Client: The target is an HPt domain-containing protein from Gammaproteobacteria bacterium RIFCSPLOWO2_02_FULL_56_15, and the binder is a nanobody. Which surface does the binder cover? Here are the two chains, each numbered straight along from its first residue.
Target sequence: MSNSKIPVTIDIDLEDLIPGFLTNRGKDLGTLRNALECSDFPVMQSIGHSLKGVGGGYGFDRMSEIGAAIENAARIKNVEQLKELIENYSDYLTRVEVRFE
Starting nanobody: QVQLVESGGGLVQAGDSLTLSCAASGRTLSRFTRGWFRQHPGKEREFVASISSSGSSTYYADSVKGRFTISRDDVKNMVYLQMNSLKPEDTAVYYCAAILAPIGITNADDYDYWGQGTQVTVSS

Co-folded model of the target and the binder:
Amino acid sequence: MSNSKIPVTIDIDLEDLIPGFLTNRGKDLGTLRNALECSDFPVMQSIGHSLKGVGGGYGFDRMSEIGAAIENAARIKNVEQLKELIENYSDYLTRVEVRFE
Amino acid sequence: QVQLVESGGGLVQAGDSLTLSCAASGRTLSRFTRGWFRQHPGKEREFVASISSSGSSTYYADSVKGRFTISRDDVKNMVYLQMNSLKPEDTAVYYCAAILAPIGITNADDYDYWGQGTQVTVSS
Repeated sequence: MSNSKIPVTIDIDLEDLIPGFLTNRGKDLGTLRNALECSDFPVMQSIGHSLKGVGGGYGFDRMSEIGAAIENAARIKNVEQLKELIENYSDYLTRVEVRFE
Repeated sequence: QVQLVESGGGLVQAGDSLTLSCAASGRTLSRFTRGWFRQHPGKEREFVASISSSGSSTYYADSVKGRFTISRDDVKNMVYLQMNSLKPEDTAVYYCAAILAPIGITNADDYDYWGQGTQVTVSS
């Protein structure tokens, strides 16, 4: 089934921040789904911008790419693309496996 | 454990200048973007300014552009906010914060470390 994990190696110095970080990213998913249902493109654009930045900052490169795509799709109000991207983000969050070094 | 402590707040007159300082301890925050937020009575915290980890880039809220300047000194583990031409609407509790991300993130909920806040009151 969906067994494959997406390994993400994070600097051990950041270990204490990761649980809170991932919790907030899960809240972002819920907000994105609600915003999509409500056609709230500004909210989706704002969250996409944040995911791009914080994903890149922590080393979650795939998250950063998804965030950038959501930001762009929201800017042009591409609903079908947003539906797909939000589900891609959901899948990513269930598959990411954090490792520290 | 990381601690951020703001100082330099107080009561000033409209048109005055004030410098806020943020001392960090517990770890070096040289890799972090450093920022300032403020909270008006009864409102949510709002973004004021941020400065990139290298110090080469700054980002300001429109309401403070041209009046406020953020700077950092990583040797002293300090961040500063120079506030010029203060207005009564600048009255707020000011918080310093840090985030591991590029400059331009303005959502307070994304920031990792926070200070306790320092009050700035600007009388007309």

Consultant: It covers a mostly helical face of the target with two characters. One part is acidic, with the target's Asp11, Asp13, Asp16 and Asp28 close to a lone basic residue, Arg25. The other is greasy and tight, with the target's Leu14, Leu17, Val54 and Tyr58 beside Gly53 and Gly57, and His49 and Ser50 nearby.

The nanobody's first loop, CDR1, faces the acidic part. Its Arg27 side chain hydrogen-bonds to the backbone of the target's Asp13, its Arg31 forms a salt bridge with Asp11, and its Phe32 rests on Leu17. The long third loop, CDR3, covers the rest: binder Leu100 lies against Leu14, Gly57 and Tyr58, and binder Asp110 pairs with Arg25. All of this is computed, the poses and the rankings alike: a model judges each interface, and nothing is measured at the bench.

Client: Start with three swaps made together, R31L + F32W + A101L. Two are in CDR1, and the third puts a bigger side chain where CDR3 touches the target's Val54. How does that variant do?

Consultant: It ranks far worse than the starting design, which stays the current lead. Before the swaps, Arg31 pairs with the target's Asp11, Phe32 covers Leu17 and Ala101 sits against Val54. Afterwards the model settles on no reliable docking, so there are no new contacts to read. One likely factor is that leucine cannot replace arginine's charge opposite Asp11, but the three swaps can't be separated.

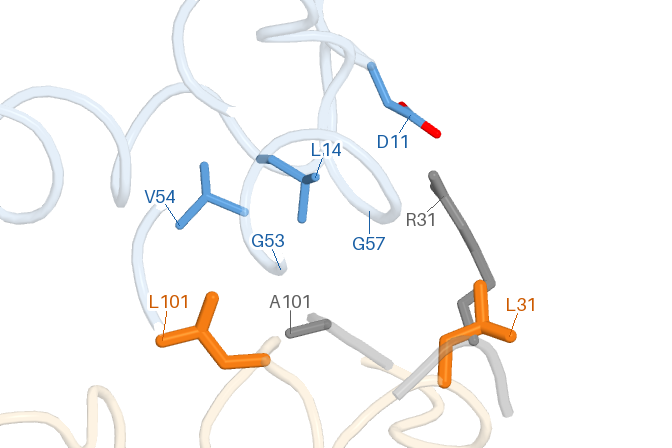
A101L and R31L near the target's Asp11, Leu14, Gly53, Val54 and Gly57, with old side chains in gray, new ones in orange and target residues in blue. Dashes in these pictures mark polar contacts in a single prediction; a bond that most other predictions lack is treated as absent in the text.

Client: Now take position 32 by itself, with F32M. Methionine is also greasy, but it has no ring. What happens?

Consultant: This variant also ranks far worse, and the lead is unchanged. Phe32 lies on the target's Leu17 in the lead, whereas with Met32 the model finds no dependable placement for the nanobody. As the only swap, it carries the whole effect. The inference is that this spot needs an aromatic ring, not just any greasy side chain.

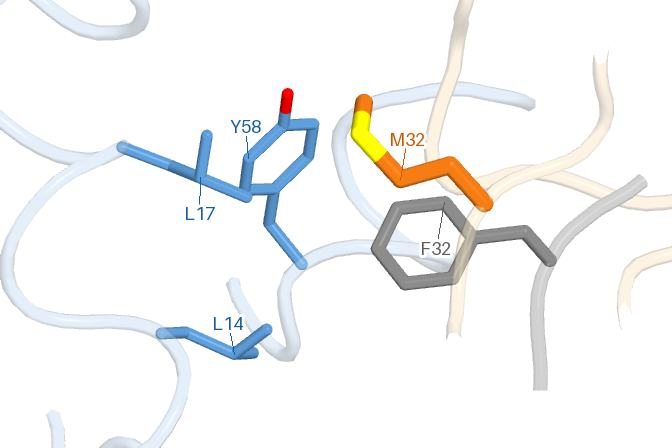
F32M beside the target's Leu14, Leu17 and Tyr58.

Client: Moving to the tip of CDR3, what about L100I + A101S? The first only reshapes a greasy side chain, and the second adds a hydroxyl.

Consultant: The pair ranks better and becomes the current lead, so both swaps are carried forward. Ile100 keeps Leu100's neighbors on the target, Leu14, Gly57 and Tyr58. Ser101 gives up Val54 but lies against Gly53, and its side chain hydrogen-bonds to that glycine's backbone. Nearby, binder Ile103 now meets His49, Lys52 and Gly53, while Phe32 loses its hold on Leu17. The new hydrogen bond, which alanine's side chain cannot make, is a plausible reason, though the two swaps are not tested apart.

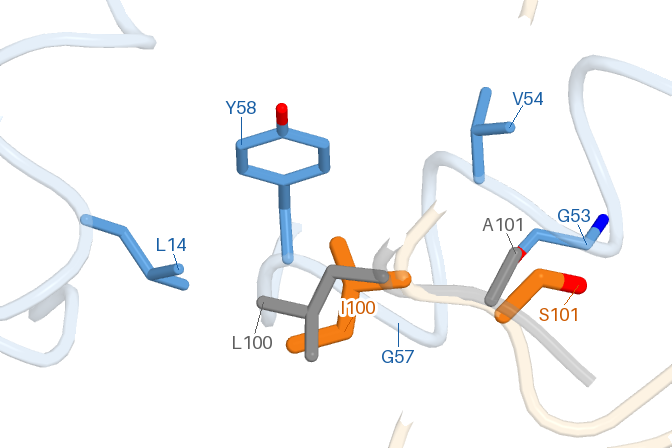
L100I and A101S against the target's Leu14, Gly53, Val54, Gly57 and Tyr58.

Client: Next is P102G + D110N. One removes a side chain resting on the target's Gly53, and the other removes a negative charge. Where does it land?

Consultant: Far lower than the lead, which stays as it is. Asp110 forms a salt bridge with the target's Arg25 and a hydrogen bond with Ser50, despite sitting close to the like-charged Asp28. With both swaps in place, no trustworthy pose emerges. Asparagine has no charge to offer Arg25, which may be part of the problem, but the glycine could matter just as much.

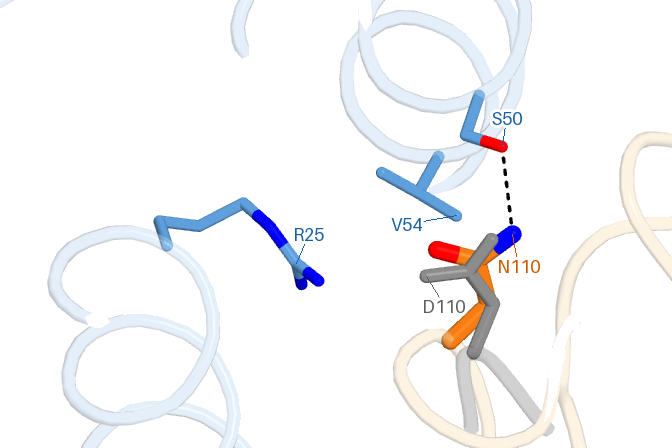
D110N near the target's Arg25, Ser50 and Val54.

Client: Then Y59L + D112F, which reaches into CDR2 for the first time. Tyr59 only grazes the target's His49, while Asp112 touches Leu17 and hydrogen-bonds to Tyr58. Does the variant gain?

Consultant: No, it ranks worse, and neither swap is kept. Leu59 has no lasting contact with the target. Phe112 covers Leu17 and Gly20 but cannot hydrogen-bond to Tyr58 through its side chain, and binder Ile105 comes away from Val54. Trading a polar group for a greasy one at 112 may cost more than the added surface returns, although the change at 59 muddies that reading.

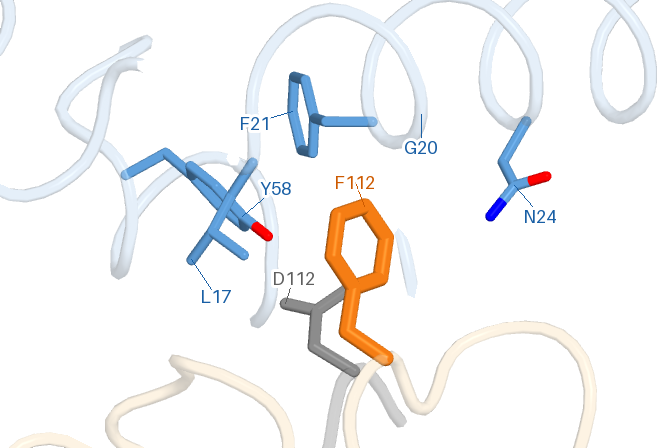
D112F with the target's Leu17, Gly20, Phe21, Asn24 and Tyr58.

Client: A small one now: I99V, at the start of CDR3, where isoleucine lies against the target's Val54. What does losing one carbon do?

Consultant: The variant ranks better, and Val99 joins the current lead. The contacts don't explain why. Valine makes only slight contact with Val54, less than isoleucine does, so the benefit has no visible source at the interface.

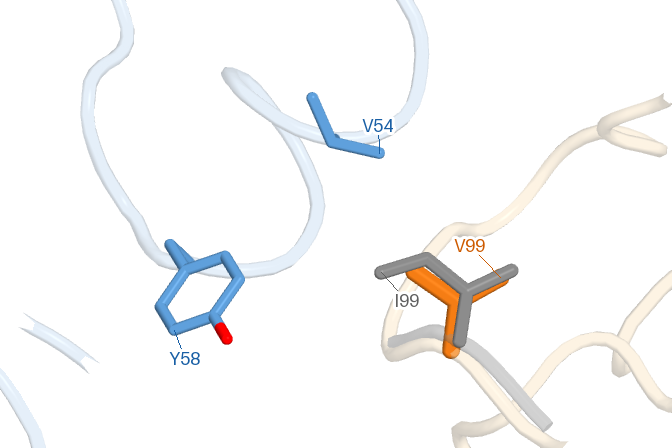
I99V near the target's Val54 and Tyr58.

Client: Try T33D + S101A + N107D on that lead. Thr33 has no steady partner on the target, Ser101 holds the Gly53 backbone, and Asn107 lightly meets Ser50. What is the result?

Consultant: A far worse ranking, with the lead unchanged. The docking is no longer dependable, so the new residues can't be assigned partners. Alanine's side chain cannot make Ser101's hydrogen bond, and the other two swaps add negative charge against a target face already rich in acids. Either could contribute, and the variant doesn't say which.

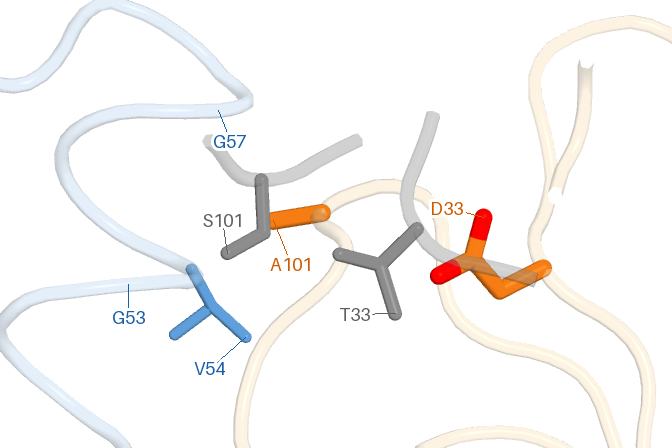
S101A and T33D near the target's Gly53, Val54 and Gly57.

Client: What about reversing the charge at 110 while adding a ring at 112, as D110R + D112Y?

Consultant: That ranks far worse too, this time with a pose that can be read. Arg110 now sits beside the target's like-charged Arg25, though it pairs with Asp28 and still hydrogen-bonds to Ser50. Tyr112 keeps Leu17 but loses Tyr58. Binder Asn107 gains a hydrogen bond to Ser46, while Ile105 drops away from Val54. Replacing attraction to Arg25 with repulsion is a reasonable suspect, but position 112 changes as well. The lead stands.

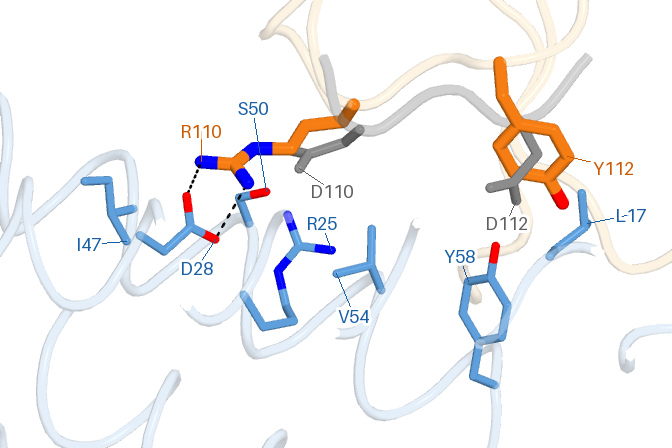
D110R and D112Y near the target's Leu17, Arg25, Asp28, Ile47, Ser50, Val54 and Tyr58.

Client: Next, I103L + Y113E. Ile103 touches the target's His49, Lys52 and Gly53, and Tyr113 lies on Leu17. How does it compare?

Consultant: It ranks far worse, so the lead keeps Ile103 and Tyr113. Leu103 touches the same three target residues as before. Glu113 leaves Leu17 and sits near Asp16, an acid facing an acid. Binder Asp112 also loses Leu17, while Ser101 gains Val54. The repulsion at 113 is the more visible fault, but the leucine isn't cleared by this test.

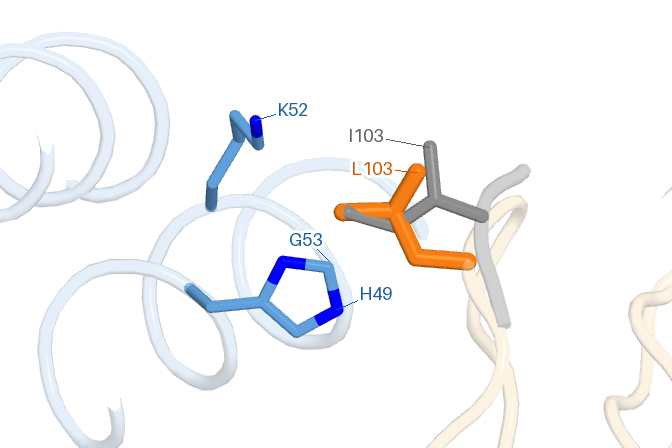
I103L with the target's His49, Lys52 and Gly53.

Client: Back to CDR1 for a single swap, R27H. In the current lead, Arg27 only skims the target's Asp11, Asp13 and Leu14. Does it matter?

Consultant: Considerably, in the prediction: the variant ranks far worse. His27 hydrogen-bonds through its side chain to the backbone of Asp13 and touches Leu17, but the whole nanobody shifts on the target. Asp110 loses its salt bridge with Arg25, Asp112 leaves Leu17 and Ile105 leaves Val54. New contacts with the target's Asn24, Ser46 and Ser50 don't make up for this. Histidine is usually uncharged near neutral pH, so it probably suits this acidic patch less well than arginine. Arg27 stays in the lead.

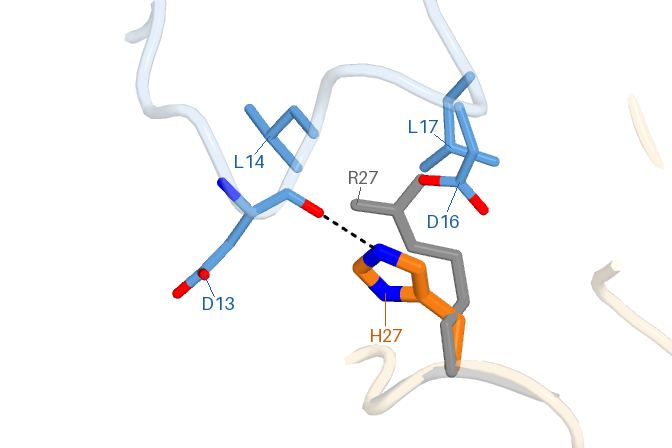
R27H near the target's Asp13, Leu14, Asp16 and Leu17, with the old binder laid onto the new pose.

Client: Consider I100F + I103R, which puts a ring at one CDR3 contact and a positive charge at another. What comes out?

Consultant: Another far lower ranking, and the lead holds. Ile100 normally meets the target's Gly57 and Tyr58, and Ile103 meets His49, Lys52 and Gly53. With both replaced, the model offers no credible pose. An arginine near Lys52 invites repulsion, and phenylalanine is bulkier than isoleucine, but the two effects can't be told apart.

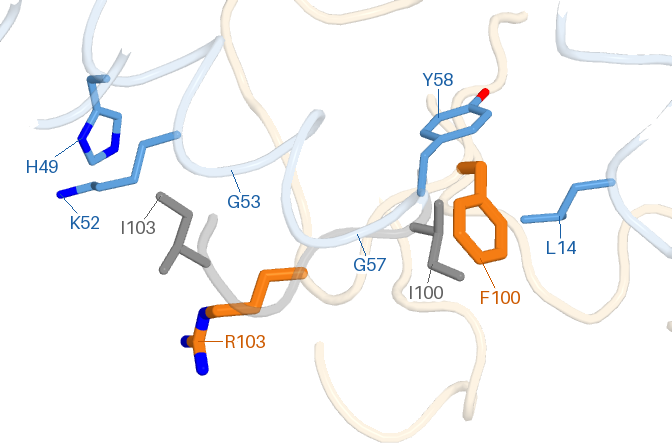
I100F and I103R near the target's Leu14, His49, Lys52, Gly53, Gly57 and Tyr58.

Client: Position 103 alone, then: I103F. It stays greasy but is larger and flat. Better or worse?

Consultant: Far worse, and since nothing else changes, the swap itself is responsible. Phe103 still meets the target's Lys52 and Gly53 but loses His49. The likely reading is that the ring is too big for a spot isoleucine fills well. Ile103 remains.

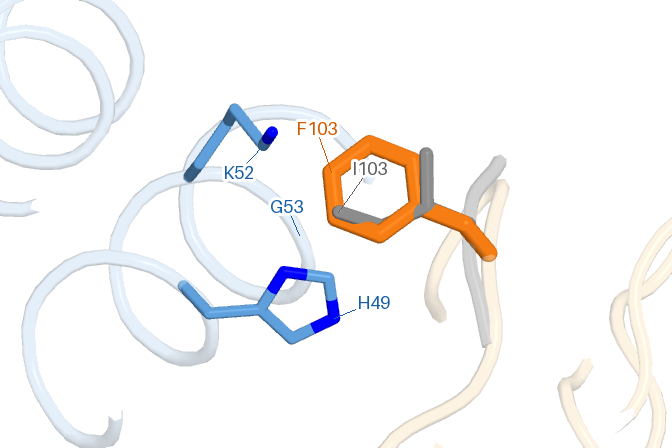
I103F with the target's His49, Lys52 and Gly53.

Client: Now three CDR3 swaps at once: P102W + N107R + D110E. They bring a large aromatic, a new positive charge and a longer acid. Where does this one rank?

Consultant: It ranks better, and all three swaps enter the current lead. Trp102 reaches Gly56 and Gly57, with a side-chain hydrogen bond to the Gly56 backbone and a backbone-to-backbone one with Gly53. Arg107 forms a salt bridge with the target's Asp28, despite having Arg25 nearby. Glu110 keeps the salt bridge with Arg25 and touches Ser50. Elsewhere, binder Arg27 pairs with Asp16, Tyr59 settles on His49 and Ser101 reaches Val54. The added charge pairing is a sensible explanation, but the credit belongs to the set.

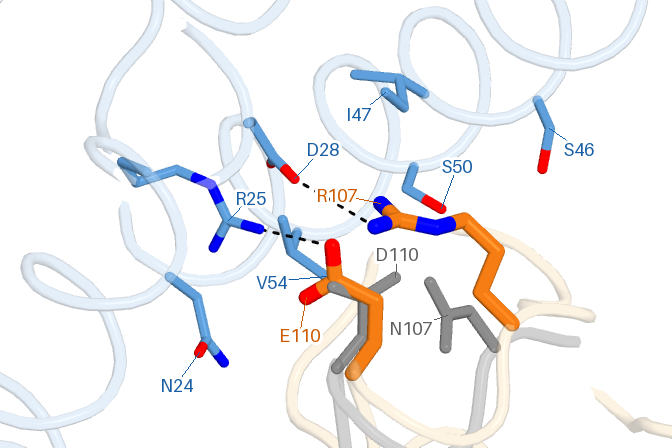
D110E and N107R near the target's Asn24, Arg25, Asp28, Ser46, Ile47, Ser50 and Val54.

Client: Does that tryptophan earn its place? Test I100L + W102P, which restores the starting residues at both positions.

Consultant: The variant ranks level with the lead, so the lead stays put. Leu100 touches the same target residues as Ile100. Pro102 gives up the hydrogen bonds and the contacts with Gly56 and Gly57, returning to Gly53 alone. Arg27 and Arg31 also lose their salt bridges with Asp16 and Asp11, while Glu110 gains Val54. Those losses look costly, yet the ranking doesn't register them, and the contacts don't say why.

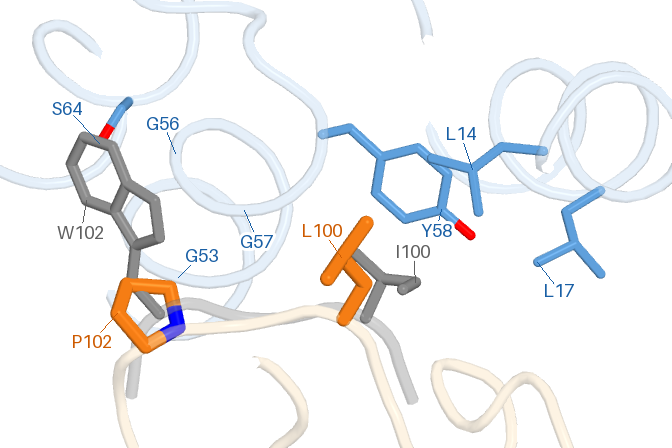
I100L and W102P near the target's Leu14, Leu17, Gly53, Gly56, Gly57, Tyr58 and Ser64.

Client: Then I103R + D112L, a charge in place of a greasy contact and a greasy residue in place of a charge. What does the model say?

Consultant: It puts the variant far below the lead, so neither swap is adopted. Arg103 loses His49 and sits near the target's Lys52, where like charges repel. Leu112 still rests on Leu17, as Asp112 does. The clash of charges is the likelier cause, without being isolated.

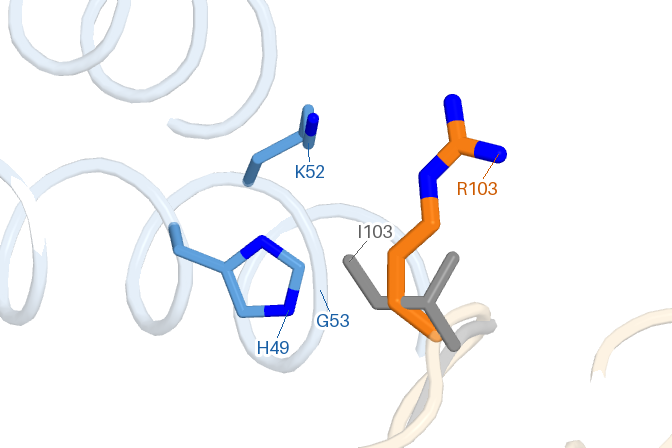
I103R with the target's His49, Lys52 and Gly53.

Client: What of I105H? Ile105 lies against the target's Val54, and histidine would bring a polar ring there.

Consultant: It ranks far worse, as a single swap. His105 leaves Val54 for Ser50. Glu110 gains a hydrogen bond to Ser50, but Arg27 loses Asp16, Tyr59 loses His49, and Trp102 loses its backbone bond with Gly53. A polar side chain probably makes a poor partner for Val54, so the lead keeps Ile105.

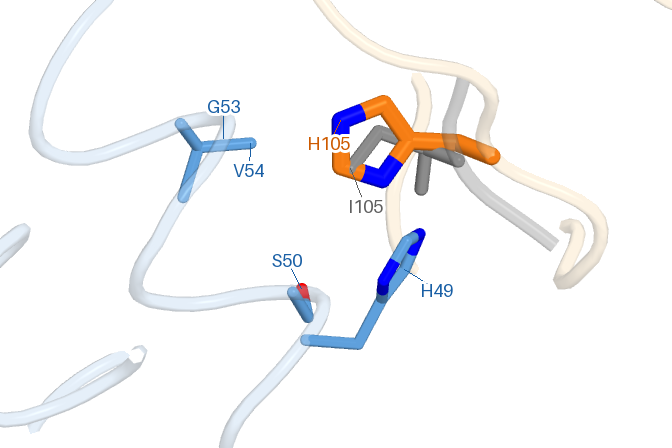
I105H near the target's His49, Ser50, Gly53 and Val54.

Client: R107K keeps the positive charge. Is charge enough at that position?

Consultant: Apparently not, as the variant ranks worse. Arg107 has a salt bridge with the target's Asp28. Lys107 only brushes Asp28, Ser46, Ile47 and Ser50, with no salt bridge in the model. The two side chains share a charge but differ in shape, and arginine seems the better match. It stays.

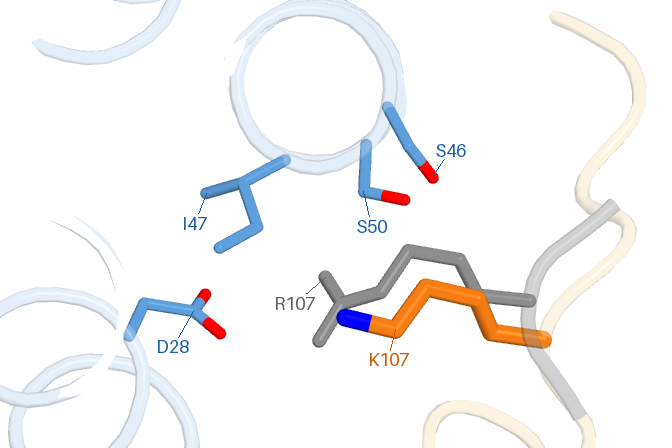
R107K near the target's Asp28, Ser46, Ile47 and Ser50.

Client: And R107N + E110D, which puts the starting residues back at both positions while keeping Trp102?

Consultant: This ranks worse, and the lead is unchanged. Asp110 still pairs with the target's Arg25 and adds a hydrogen bond to Ser50, so little is visibly lost there. Asn107 has no charge for Asp28 and only lightly meets Ser50. The missing salt bridge is the likelier cost, in keeping with the lysine result, though two swaps change here.

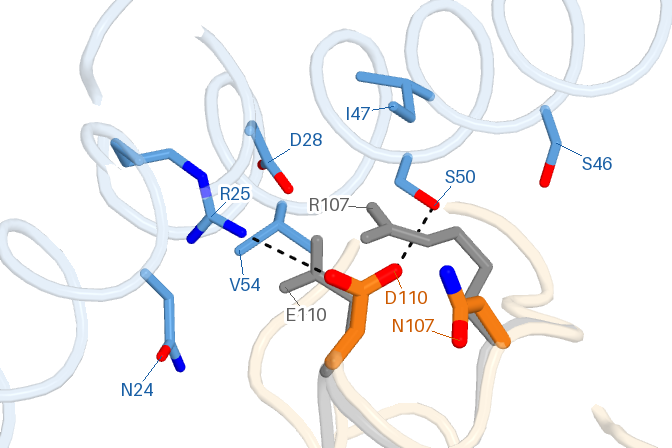
E110D and R107N near the target's Asn24, Arg25, Asp28, Ser46, Ile47, Ser50 and Val54.

Client: So which design finishes on top, and how does it differ from the start?

Consultant: The best is the lead that P102W + N107R + D110E produced. Relative to the start it carries I99V, L100I, A101S, P102W, N107R and D110E, all in CDR3. It ranks far better than the starting design, and the model is moderately confident in its interface. Whether it really binds is unknown.
Best design: QVQLVESGGGLVQAGDSLTLSCAASGRTLSRFTRGWFRQHPGKEREFVASISSSGSSTYYADSVKGRFTISRDDVKNMVYLQMNSLKPEDTAVYYCAAVISWIGITRADEYDYWGQGTQVTVSS

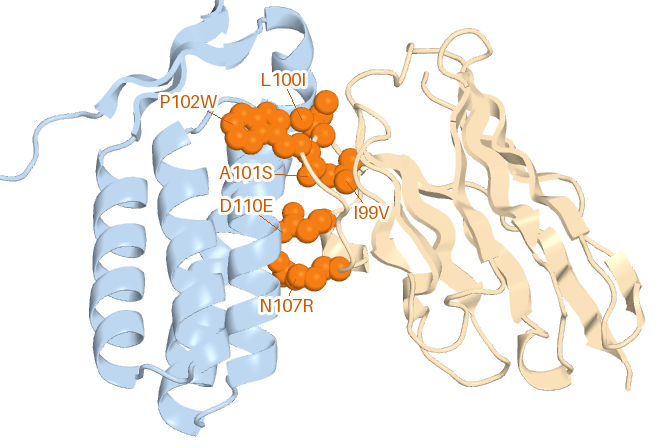
The whole final complex, with the target in pale blue, the binder in pale orange and the side chains that differ from the start as orange spheres.

Client: What does this target want from a binder?

Consultant: The predictions favor matching each part of the surface with its own chemistry. On the acidic side, they favor arginine at binder positions 27 and 107. Histidine at 27 and lysine at 107 each rank lower as single swaps, so a rough substitute is not enough. Arg31 opposite Asp11 looks useful too, but its replacement is tested only in company.

Facing the target's Arg25, position 110 suits an acid. Both aspartate and glutamate make the salt bridge, while asparagine and arginine appear only in combinations that rank far worse.

On the greasy side, the predictions favor phenylalanine at 32 and isoleucine at 103 and 105. Single swaps support all three: methionine at 32, phenylalanine at 103 and histidine at 105 each rank far worse. Position 100 accepts leucine or isoleucine, and valine beats isoleucine at 99 for reasons the contacts don't show. Serine at 101 is promising for its bond to Gly53, though never tested alone. At 102, tryptophan has no proven advantage over proline.

The things to avoid are a positive charge near Lys52, an acid near Asp16, and bulk or polarity where a compact greasy side chain already fits. The evidence on the first two comes from combined swaps, so they are cautions more than rules. The same goes for keeping Asp112: phenylalanine, tyrosine and leucine there all rank lower, but always alongside another change.